Substitutions in a minibinder against PTS glucitol/sorbitol transporter subunit IIA

The target, from Enterococcus: MIEAKIIEIGNAAYQPEDNMLILFGPKATAGLKPYAIIQEIPDRYGISLKEGDSLVLGEQTYTIEHVGRLAAKNLQEIAHTVLLFAPVPGEVNIPNGIYLFPYALPQLKAGDQIIYPGGVNHGA

The starting binder, 91 residues long: SKLEEIFKELIKQIRDFLKEEVGASDEDIEKVEEEIKEVFEKIKGLSVKQIIVKIISVLSEPADSKGLGGFLLELLLAVSEELEELFKALQ

Predicted structure:
């Protein structure tokens, strides 16, 4: 498993109607940070994602229902992804996204942990 | 309008970066420009977060073909002022 730490949560990161969270690494630009959750992932290149894997956000565990084809690479390269707390649509068009169940936003704060699937000992 | 001017400058900066720093083909550049223009045409129906996700998704395609992490962050940095102006104009 690969551990991340939430460093900062933008003041517009939570929007009442959109059921998504945008994650970025600490090098995110000033224009993006208000809309994002900033995370640090020291071993980010160990992340691997597949349907059925668990993702832990703070104290809540989610199941991955769909992985966009760029999601793992964006996480590994720049700590970026989009978390979607909604059913997978019939026509998926968010290649950098991860669809999660249950369909409810977690309550996150700076200092909280995110646990991604993967790791050297898990054969990612 | 001001929003149109911001999008034109954003598209110009994206085009210049893809051509000069990434070495993307004219075909790939035109595809990115068309997709960004499509975002602009639908912008009134989208939240700022939805716009962010769509722009980054469009920009990820050329970076993926050329080594994603080496160019996506640099591209976002190169257009950071235009993105900031865009998000302010949408508020």
């Amino acid at each position: 498993m690969i551990e991340a730490k939430i460093i900062e949560i933008g003041n517009a990161a939570y929007q009442p109607e959109d059921n998504m969270l945008i994650l970025f690494g600490p090098k995110a630009t000033a224009g993006l940070k208000p809309y994002a959750i900033i995370q640090e992932i020291p071993d980010r290149y160990g992340i691997s994602l597949k349907e059925g894997d668990s993702l832990v956000l703070g104290e809540q565990t989610y199941t991955i229902e769909h992985v966009g084809r760029l999601a793992a690479k964006n996480l590994q390269e720049i700590a970026h992804t989009v978390l979607l707390f909604a059913p997978v649509p019939g026509e998926v068009n968010i290649p950098n996204g991860i669809y999660l169940f249950p369909y409810a936003l977690p309550q996150l704060k700076a200092g909280d942990q995110i646990i991604y699937p993967g790791g050297v000992n898990h054969g990612a | 309008s001001k929003l149109e001017e911001i999008f034109k400058e954003l598209i110009k900066q994206i085009r210049d970066f893809l051509k000069e720093e990434v070495g993307a083909s004219d075909e790939d550049i035109e595809k990115v420009e068309e997709e960004i223009k499509e975002v602009f045409e639908k912008i009134k129906g989208l939240s700022v977060k939805q716009i962010i996700v769509k722009i980054i998704s469009v920009l990820s395609e050329p970076a993926d073909s050329k080594g994603l992490g080496g160019f996506l962050l640099e591209l976002l940095l190169a257009v950071s002022e235009e993105l900031e102006e865009l998000f302010k104009a949408l508020q």

The site combines a hydrophobic patch (target Met20, Ile22, Phe24, Leu32, Tyr35 and Val82) with polar borders, including target Asp18 in one region and Arg69, Lys73, Asn74 and Glu77 in another. The binder lays its third and fourth helices across it. All structures and binding changes here are computational predictions, not measurements. Residues belong to the binder unless identified as the target's.

The first candidate combines S60Y and L77Y. Ser60, in helix 3, only grazes target Leu70 and Asn74, while Leu77, in helix 4, rests on target Thr29. Modelled in complex with the target, this variant is seemingly a weaker binder than the starting design, which remains the running best. Tyr60 lies against target Leu70 and Asn74, and Tyr77 adds a hydrogen bond to the backbone of target Lys27. These contacts look useful and do not explain the loss.

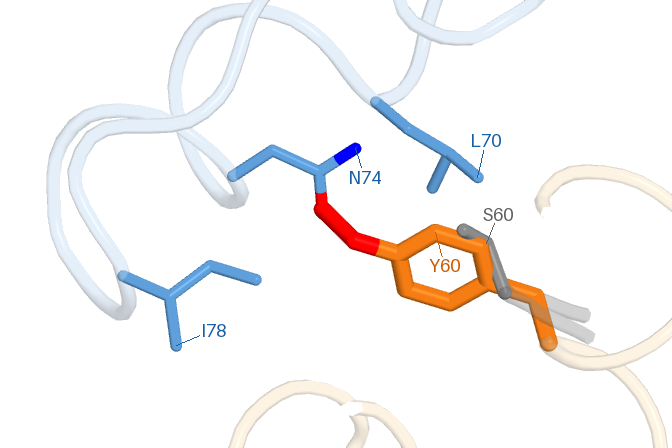
S60Y near target Leu70, Asn74 and Ile78, with the old side chain gray, the new one orange and target residues blue. Only one of the repeated predictions is pictured each time, with dashes for its possible hydrogen bonds; a bond that most other predictions lack is treated as absent in the text.

Next, L77Y comes with L83F and F87L, all in helix 4. Leu77 touches target Thr29, Leu83 has no lasting contact, and Phe87 covers target Gly31 and Leu32. The variant is predicted to associate more readily than the running best, and all three substitutions are kept. Tyr77 again bonds to the target's Lys27 backbone, Phe83 takes over target Leu32, and Leu87 meets target Tyr35. Moving the aromatic ring one turn along the helix may suit this hydrophobic edge, though no substitution can be credited alone.

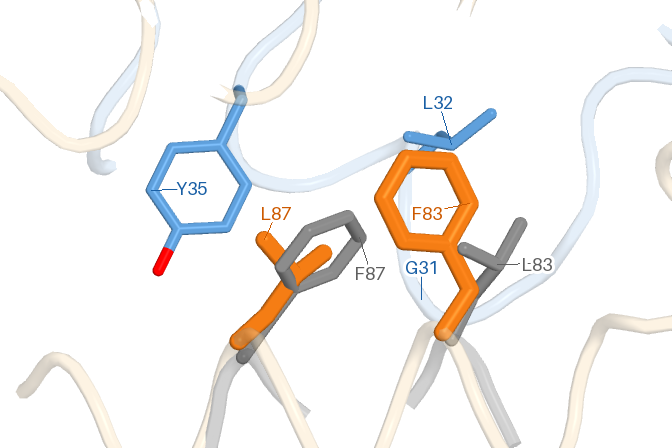
F87L and L83F beside target Gly31, Leu32 and Tyr35.

Another candidate carries D64L, G69R and L76F. Asp64 touches target Leu70 and forms a salt bridge with target Lys73, Gly69 brushes target Glu77, and Leu76 sits on target Phe24. We'd expect binding to be much weaker than the running best's. The binder shifts: Leu64 and Arg69 find no stable partners, Phe76 lands on target Leu32, and Tyr77 loses its backbone hydrogen bond. The missing salt bridge and the added bulk are both plausible causes.

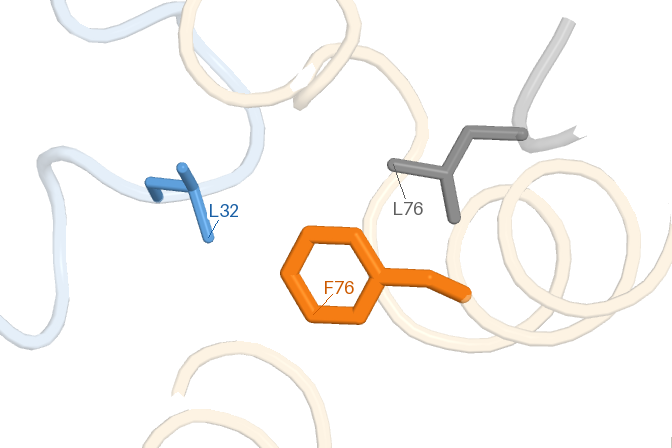
L76F near target Leu32, with the earlier binder superimposed on the new pose.

E61R and E84D replace a salt bridge partner of target Arg69 and a neighbor of target Gly31, respectively. In the model, this variant is seemingly no different as a binder, and it is not kept. Arg61 merely skims target Pro95, Asp84 nearly loses target Gly31, and Leu87 leaves target Tyr35. Since even reversing the charge is tolerated, the Glu61 salt bridge probably contributes little.

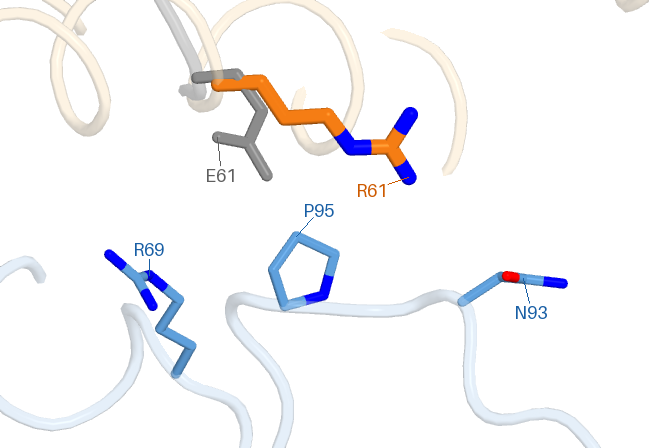
E61R with target Arg69, Asn93 and Pro95.

K49V is paired with G69Y. Lys49, in helix 3, lies among target Gln15, Met20, Ile22 and Tyr35, hydrogen bonds to the backbone of target Ala13 and Met20, and forms a salt bridge with target Asp18. Gly69 just reaches target Glu77. The variant is predicted to associate far less readily than the running best. Val49 keeps much of the packing but neither the hydrogen bonds nor the bridge, while Tyr69 presses against target Glu77 and Ile78. Either change could be responsible, although this is another large loss with a bulky residue at 69.

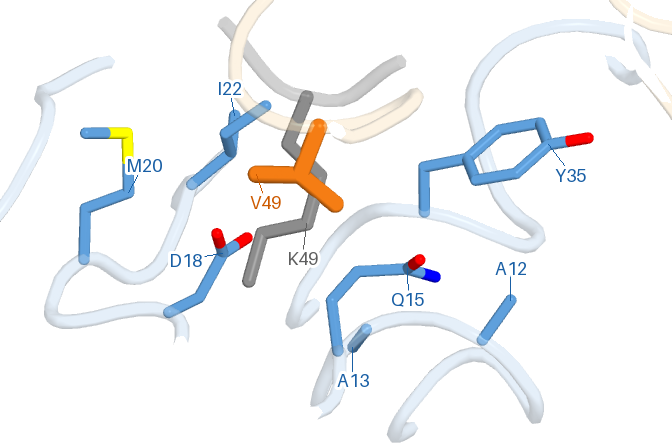
K49V among target Ala13, Gln15, Asp18, Met20, Ile22 and Tyr35.

The following candidate has I36L and G70P. Ile36, in helix 2, is off the interface, and Gly70 makes a backbone hydrogen bond to target Glu77. Here we'd expect stronger binding than the running best's, and both substitutions carry forward. Leu36 remains out of contact, Pro70 rests against target Glu77, and Leu68 settles onto target Leu70, Lys73 and Asn74. Proline cannot donate a backbone hydrogen bond, but it suits the first turn of a helix and may stiffen the start of helix 4. An internal effect of Leu36 is also possible.

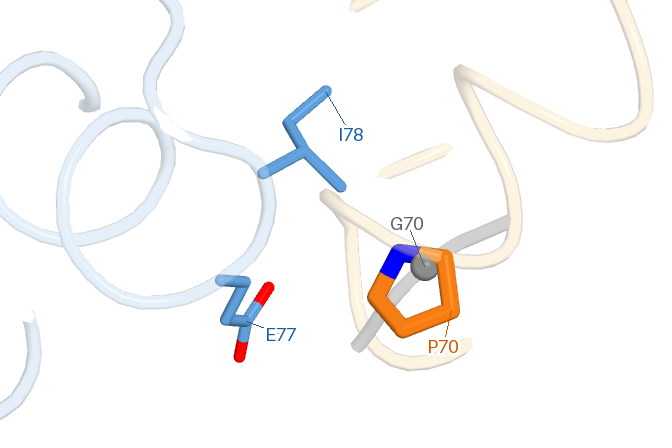
G70P beside target Glu77 and Ile78.

K49T with E84D alters the lysine's network around target Asp18 and the contact with target Gly31. Modelled with the target, the variant seems to bind about as well as the running best, which stays unchanged. Thr49 touches only target Met20 and Ile22, Asp84 draws back, and Gln50 picks up target Met20. So the lysine's polar bonds appear dispensable, at least with this small polar replacement.

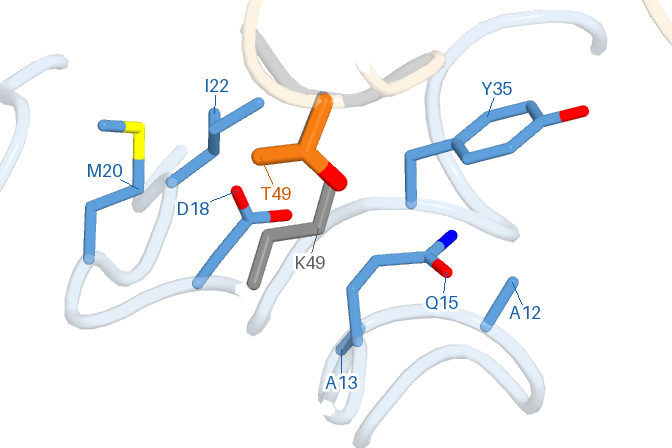
K49T among target Ala13, Gln15, Asp18, Met20, Ile22 and Tyr35.

S60Y returns, now with A63L. Ser60 lightly touches target Leu70, Pro95 and Asn96, and Ala63 has no persistent partner. The variant is predicted to associate more readily and becomes the running best. Tyr60 fits against target Leu70, Asn74 and Asn96, hydrogen bonding to target Glu77 and the target's Asn74 backbone. Leu63 stays off the target, and Leu68 gives up its recent contacts. Tyrosine made neither hydrogen bond in the first candidate, so its value probably depends on its surroundings, perhaps including Pro70 or Leu63.

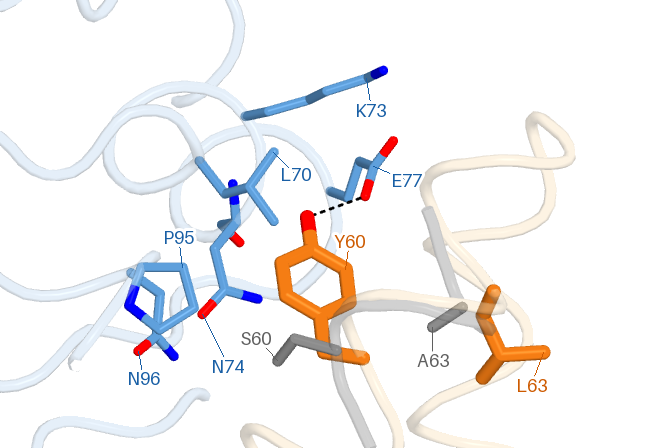
S60Y and A63L near target Leu70, Lys73, Asn74, Glu77, Pro95 and Asn96.

Then come V53M and G69K. Val53 nestles among target Ile22, Val82 and Ile94, and Gly69 is at the fringe of target Glu77. We'd expect this variant to bind much more weakly than the running best. Met53 trades target Ile22 for Met20, Lys69 forms a salt bridge with target Glu77, and Tyr60 loses its backbone hydrogen bond. The new bridge evidently does not compensate, perhaps because a longer side chain at either position disturbs the seating of the helices.

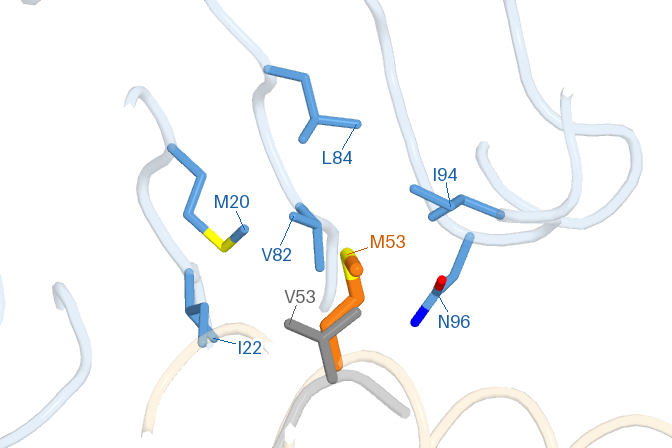
V53M among target Met20, Ile22, Val82, Leu84, Ile94 and Asn96.

L72Y and L76I change the helix 4 leucines that contact target Ile78 and Phe24, respectively. In the modelled complex, the variant is seemingly a far weaker binder. Tyr72 hydrogen bonds to target Asn74 instead, while Ile76 and Ile56 both lose target Phe24. Tyr60's backbone hydrogen bond and Asp64's salt bridge also go. The likely cost is uncovered hydrophobic surface, which leucine's shape seems to fit better.

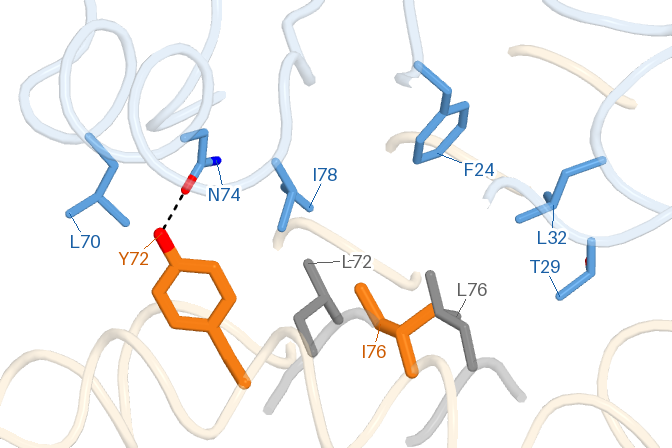
L72Y and L76I near target Phe24, Thr29, Leu32, Leu70, Asn74 and Ile78.

K2E and E5R in helix 1, with K54G in helix 3, replace residues that make no sustained contact with the target. The variant is predicted to associate as readily as the running best and is not retained. The new residues make none either, which presumably explains the indifference.

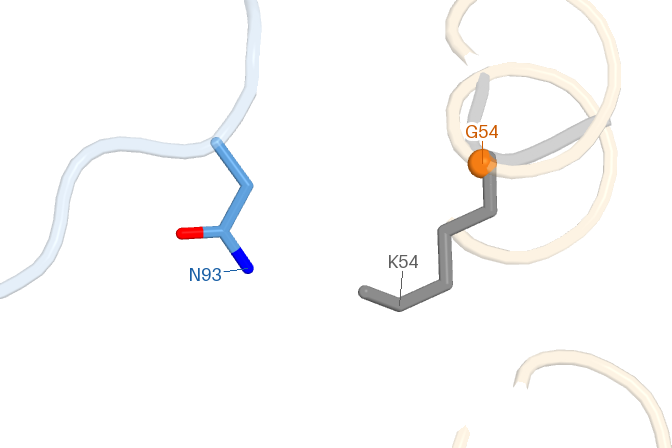
K54G with target Asn93.

Y60F is combined with L87F. Tyr60 hydrogen bonds to target Asn74 and Glu77, and Leu87 leans on target Tyr35. We'd expect binding to be weaker than the running best's. Phe60 retains the ring packing without those bonds, while Phe87 touches both target Leu32 and Tyr35. The missing hydroxyl is a reasonable explanation in this polar region, but the reversion at 87 may contribute.

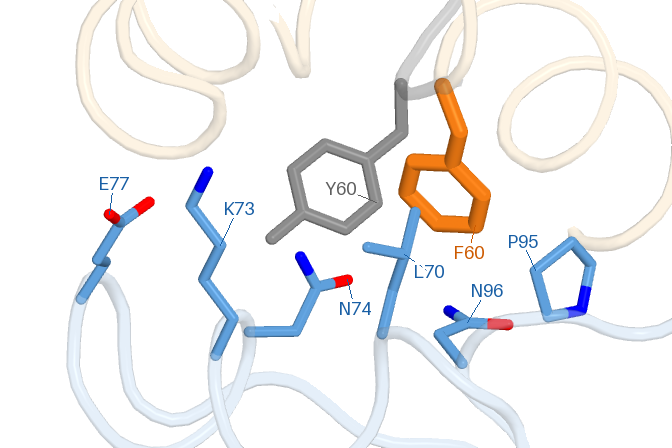
Y60F among target Leu70, Lys73, Asn74, Glu77, Pro95 and Asn96.

V48I and K49E affect a contact with target Tyr35 and the neighboring network around target Asp18. Modelled with the target, the variant appears a much weaker binder. Ile48 keeps target Tyr35. Glu49 hydrogen bonds to target Gln15, but loses the backbone bonds and puts a negative charge close to target Asp18. Since threonine was tolerated, repulsion is a likelier cause than simply losing the lysine.

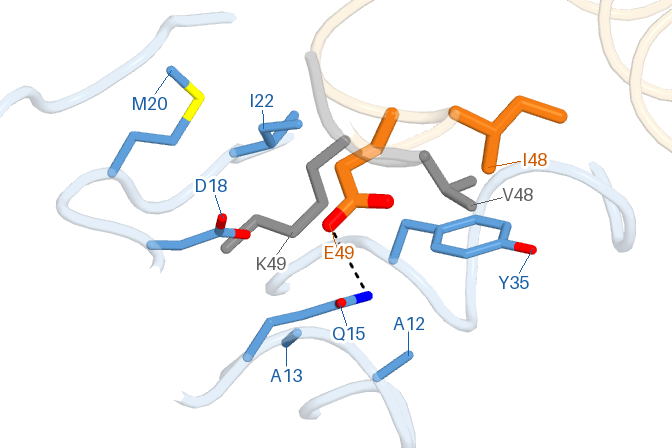
K49E and V48I near target Ala13, Gln15, Asp18, Met20, Ile22 and Tyr35.

Another candidate joins K49F, Y60F and F83I. Lys49 pairs with target Asp18, Tyr60 bonds to target Asn74 and Glu77, and Phe83 covers target Leu32. It is predicted to associate far less readily than the running best. Both new phenylalanines make broad contact without hydrogen bonds, and Ile83 scarcely reaches target Leu32. Nonpolar rings may leave the target's polar groups unsatisfied, though the three effects cannot be separated.

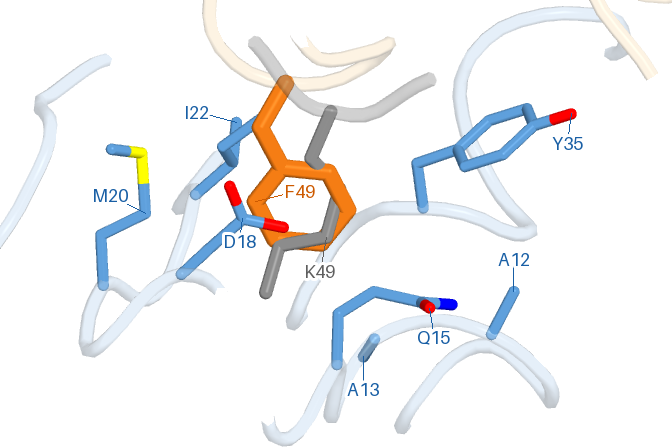
K49F among target Ala13, Gln15, Asp18, Met20, Ile22 and Tyr35.

E61V and Q91A replace the salt bridge partner of target Arg69 and the C-terminal residue, which hydrogen bonds to target Tyr35. We'd expect stronger binding than the running best's, and both are adopted. Val61 rests on target Pro95, while Ala91 only brushes target Tyr35. A compact nonpolar contact may be worth more than exposed polar bonds that compete with water, but neither substitution is tested alone.

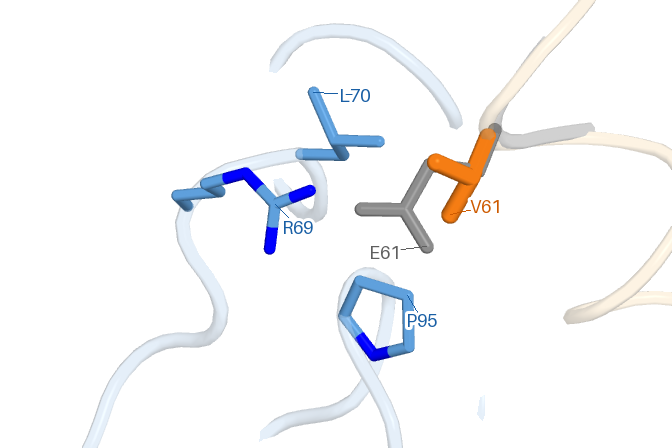
E61V with target Arg69, Leu70 and Pro95.

E41D in helix 2 and V79I in helix 4 change residues that do not engage the target. In the model, the variant is seemingly no different as a binder, so the running best stands. Both replacements are conservative and stay out of the interface, which probably accounts for this.

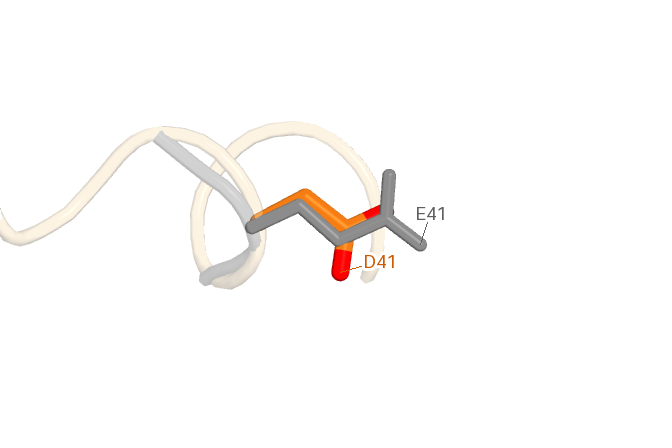
E41D, with no target residue near enough to show.

V79I appears again, with L73I. Val79 is out of contact, whereas Leu73 spans target Lys27 and Ile78. The variant is predicted to associate less readily than the running best. Ile73 keeps only target Ile78, Tyr60 bonds to target Asn74 but no longer to its backbone, and Val61 leaves target Pro95. As V79I seemed harmless before, isoleucine's different branching at 73 is the likelier cause.

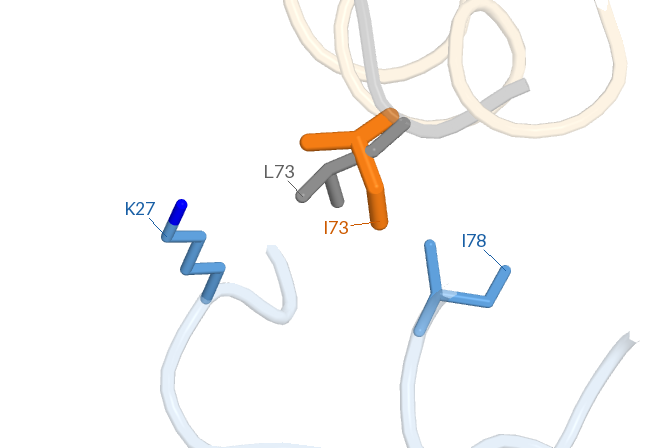
L73I with target Lys27 and Ile78.

The overall best carries I36L, S60Y, E61V, A63L, G70P, L77Y, L83F, F87L and Q91A. Its interface is confidently modelled, and it is predicted to bind far better than the starting design.

Its sequence: SKLEEIFKELIKQIRDFLKEEVGASDEDIEKVEEELKEVFEKIKGLSVKQIIVKIISVLYVPLDSKGLGPFLLELLYAVSEEFEELLKALA

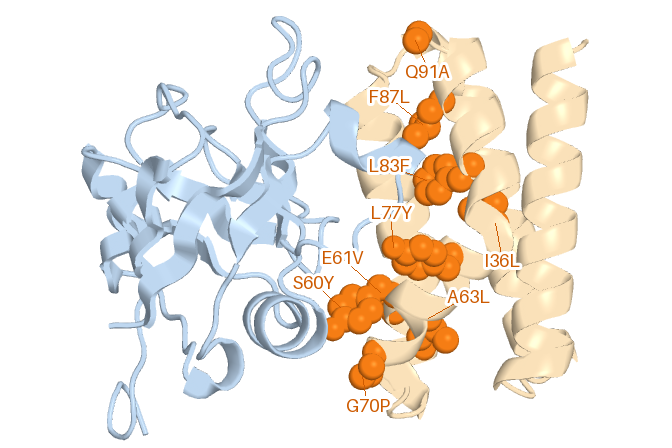
The final complex, with the target pale blue, the binder pale orange and side chains that differ from the start as orange spheres.

The predictions favor a closely fitted hydrophobic center. Val48, Ile52, Val53 and Ile56 cover target Tyr35, Ile22, Val82 and Phe24. Leucines at 72, 73 and 76 serve target Ile78 and Phe24, while Phe83 and Leu87 meet target Leu32 and Tyr35. At the borders, the favored design uses tyrosines at 60 and 77 for both packing and hydrogen bonds, Asp64 opposite target Lys73, a small nonpolar residue at 61 and proline at 70. Lysine suits position 49 beside target Asp18, although threonine is tolerated.

The predictions argue against an acid at 49, and more tentatively against valine or phenylalanine there, losing the hydroxyl at 60, enlarging Val53 or Gly69, or reshaping the three leucines. Because every candidate changes several residues, these preferences are inferences, and extra contacts or salt bridges alone do not reliably improve predicted binding.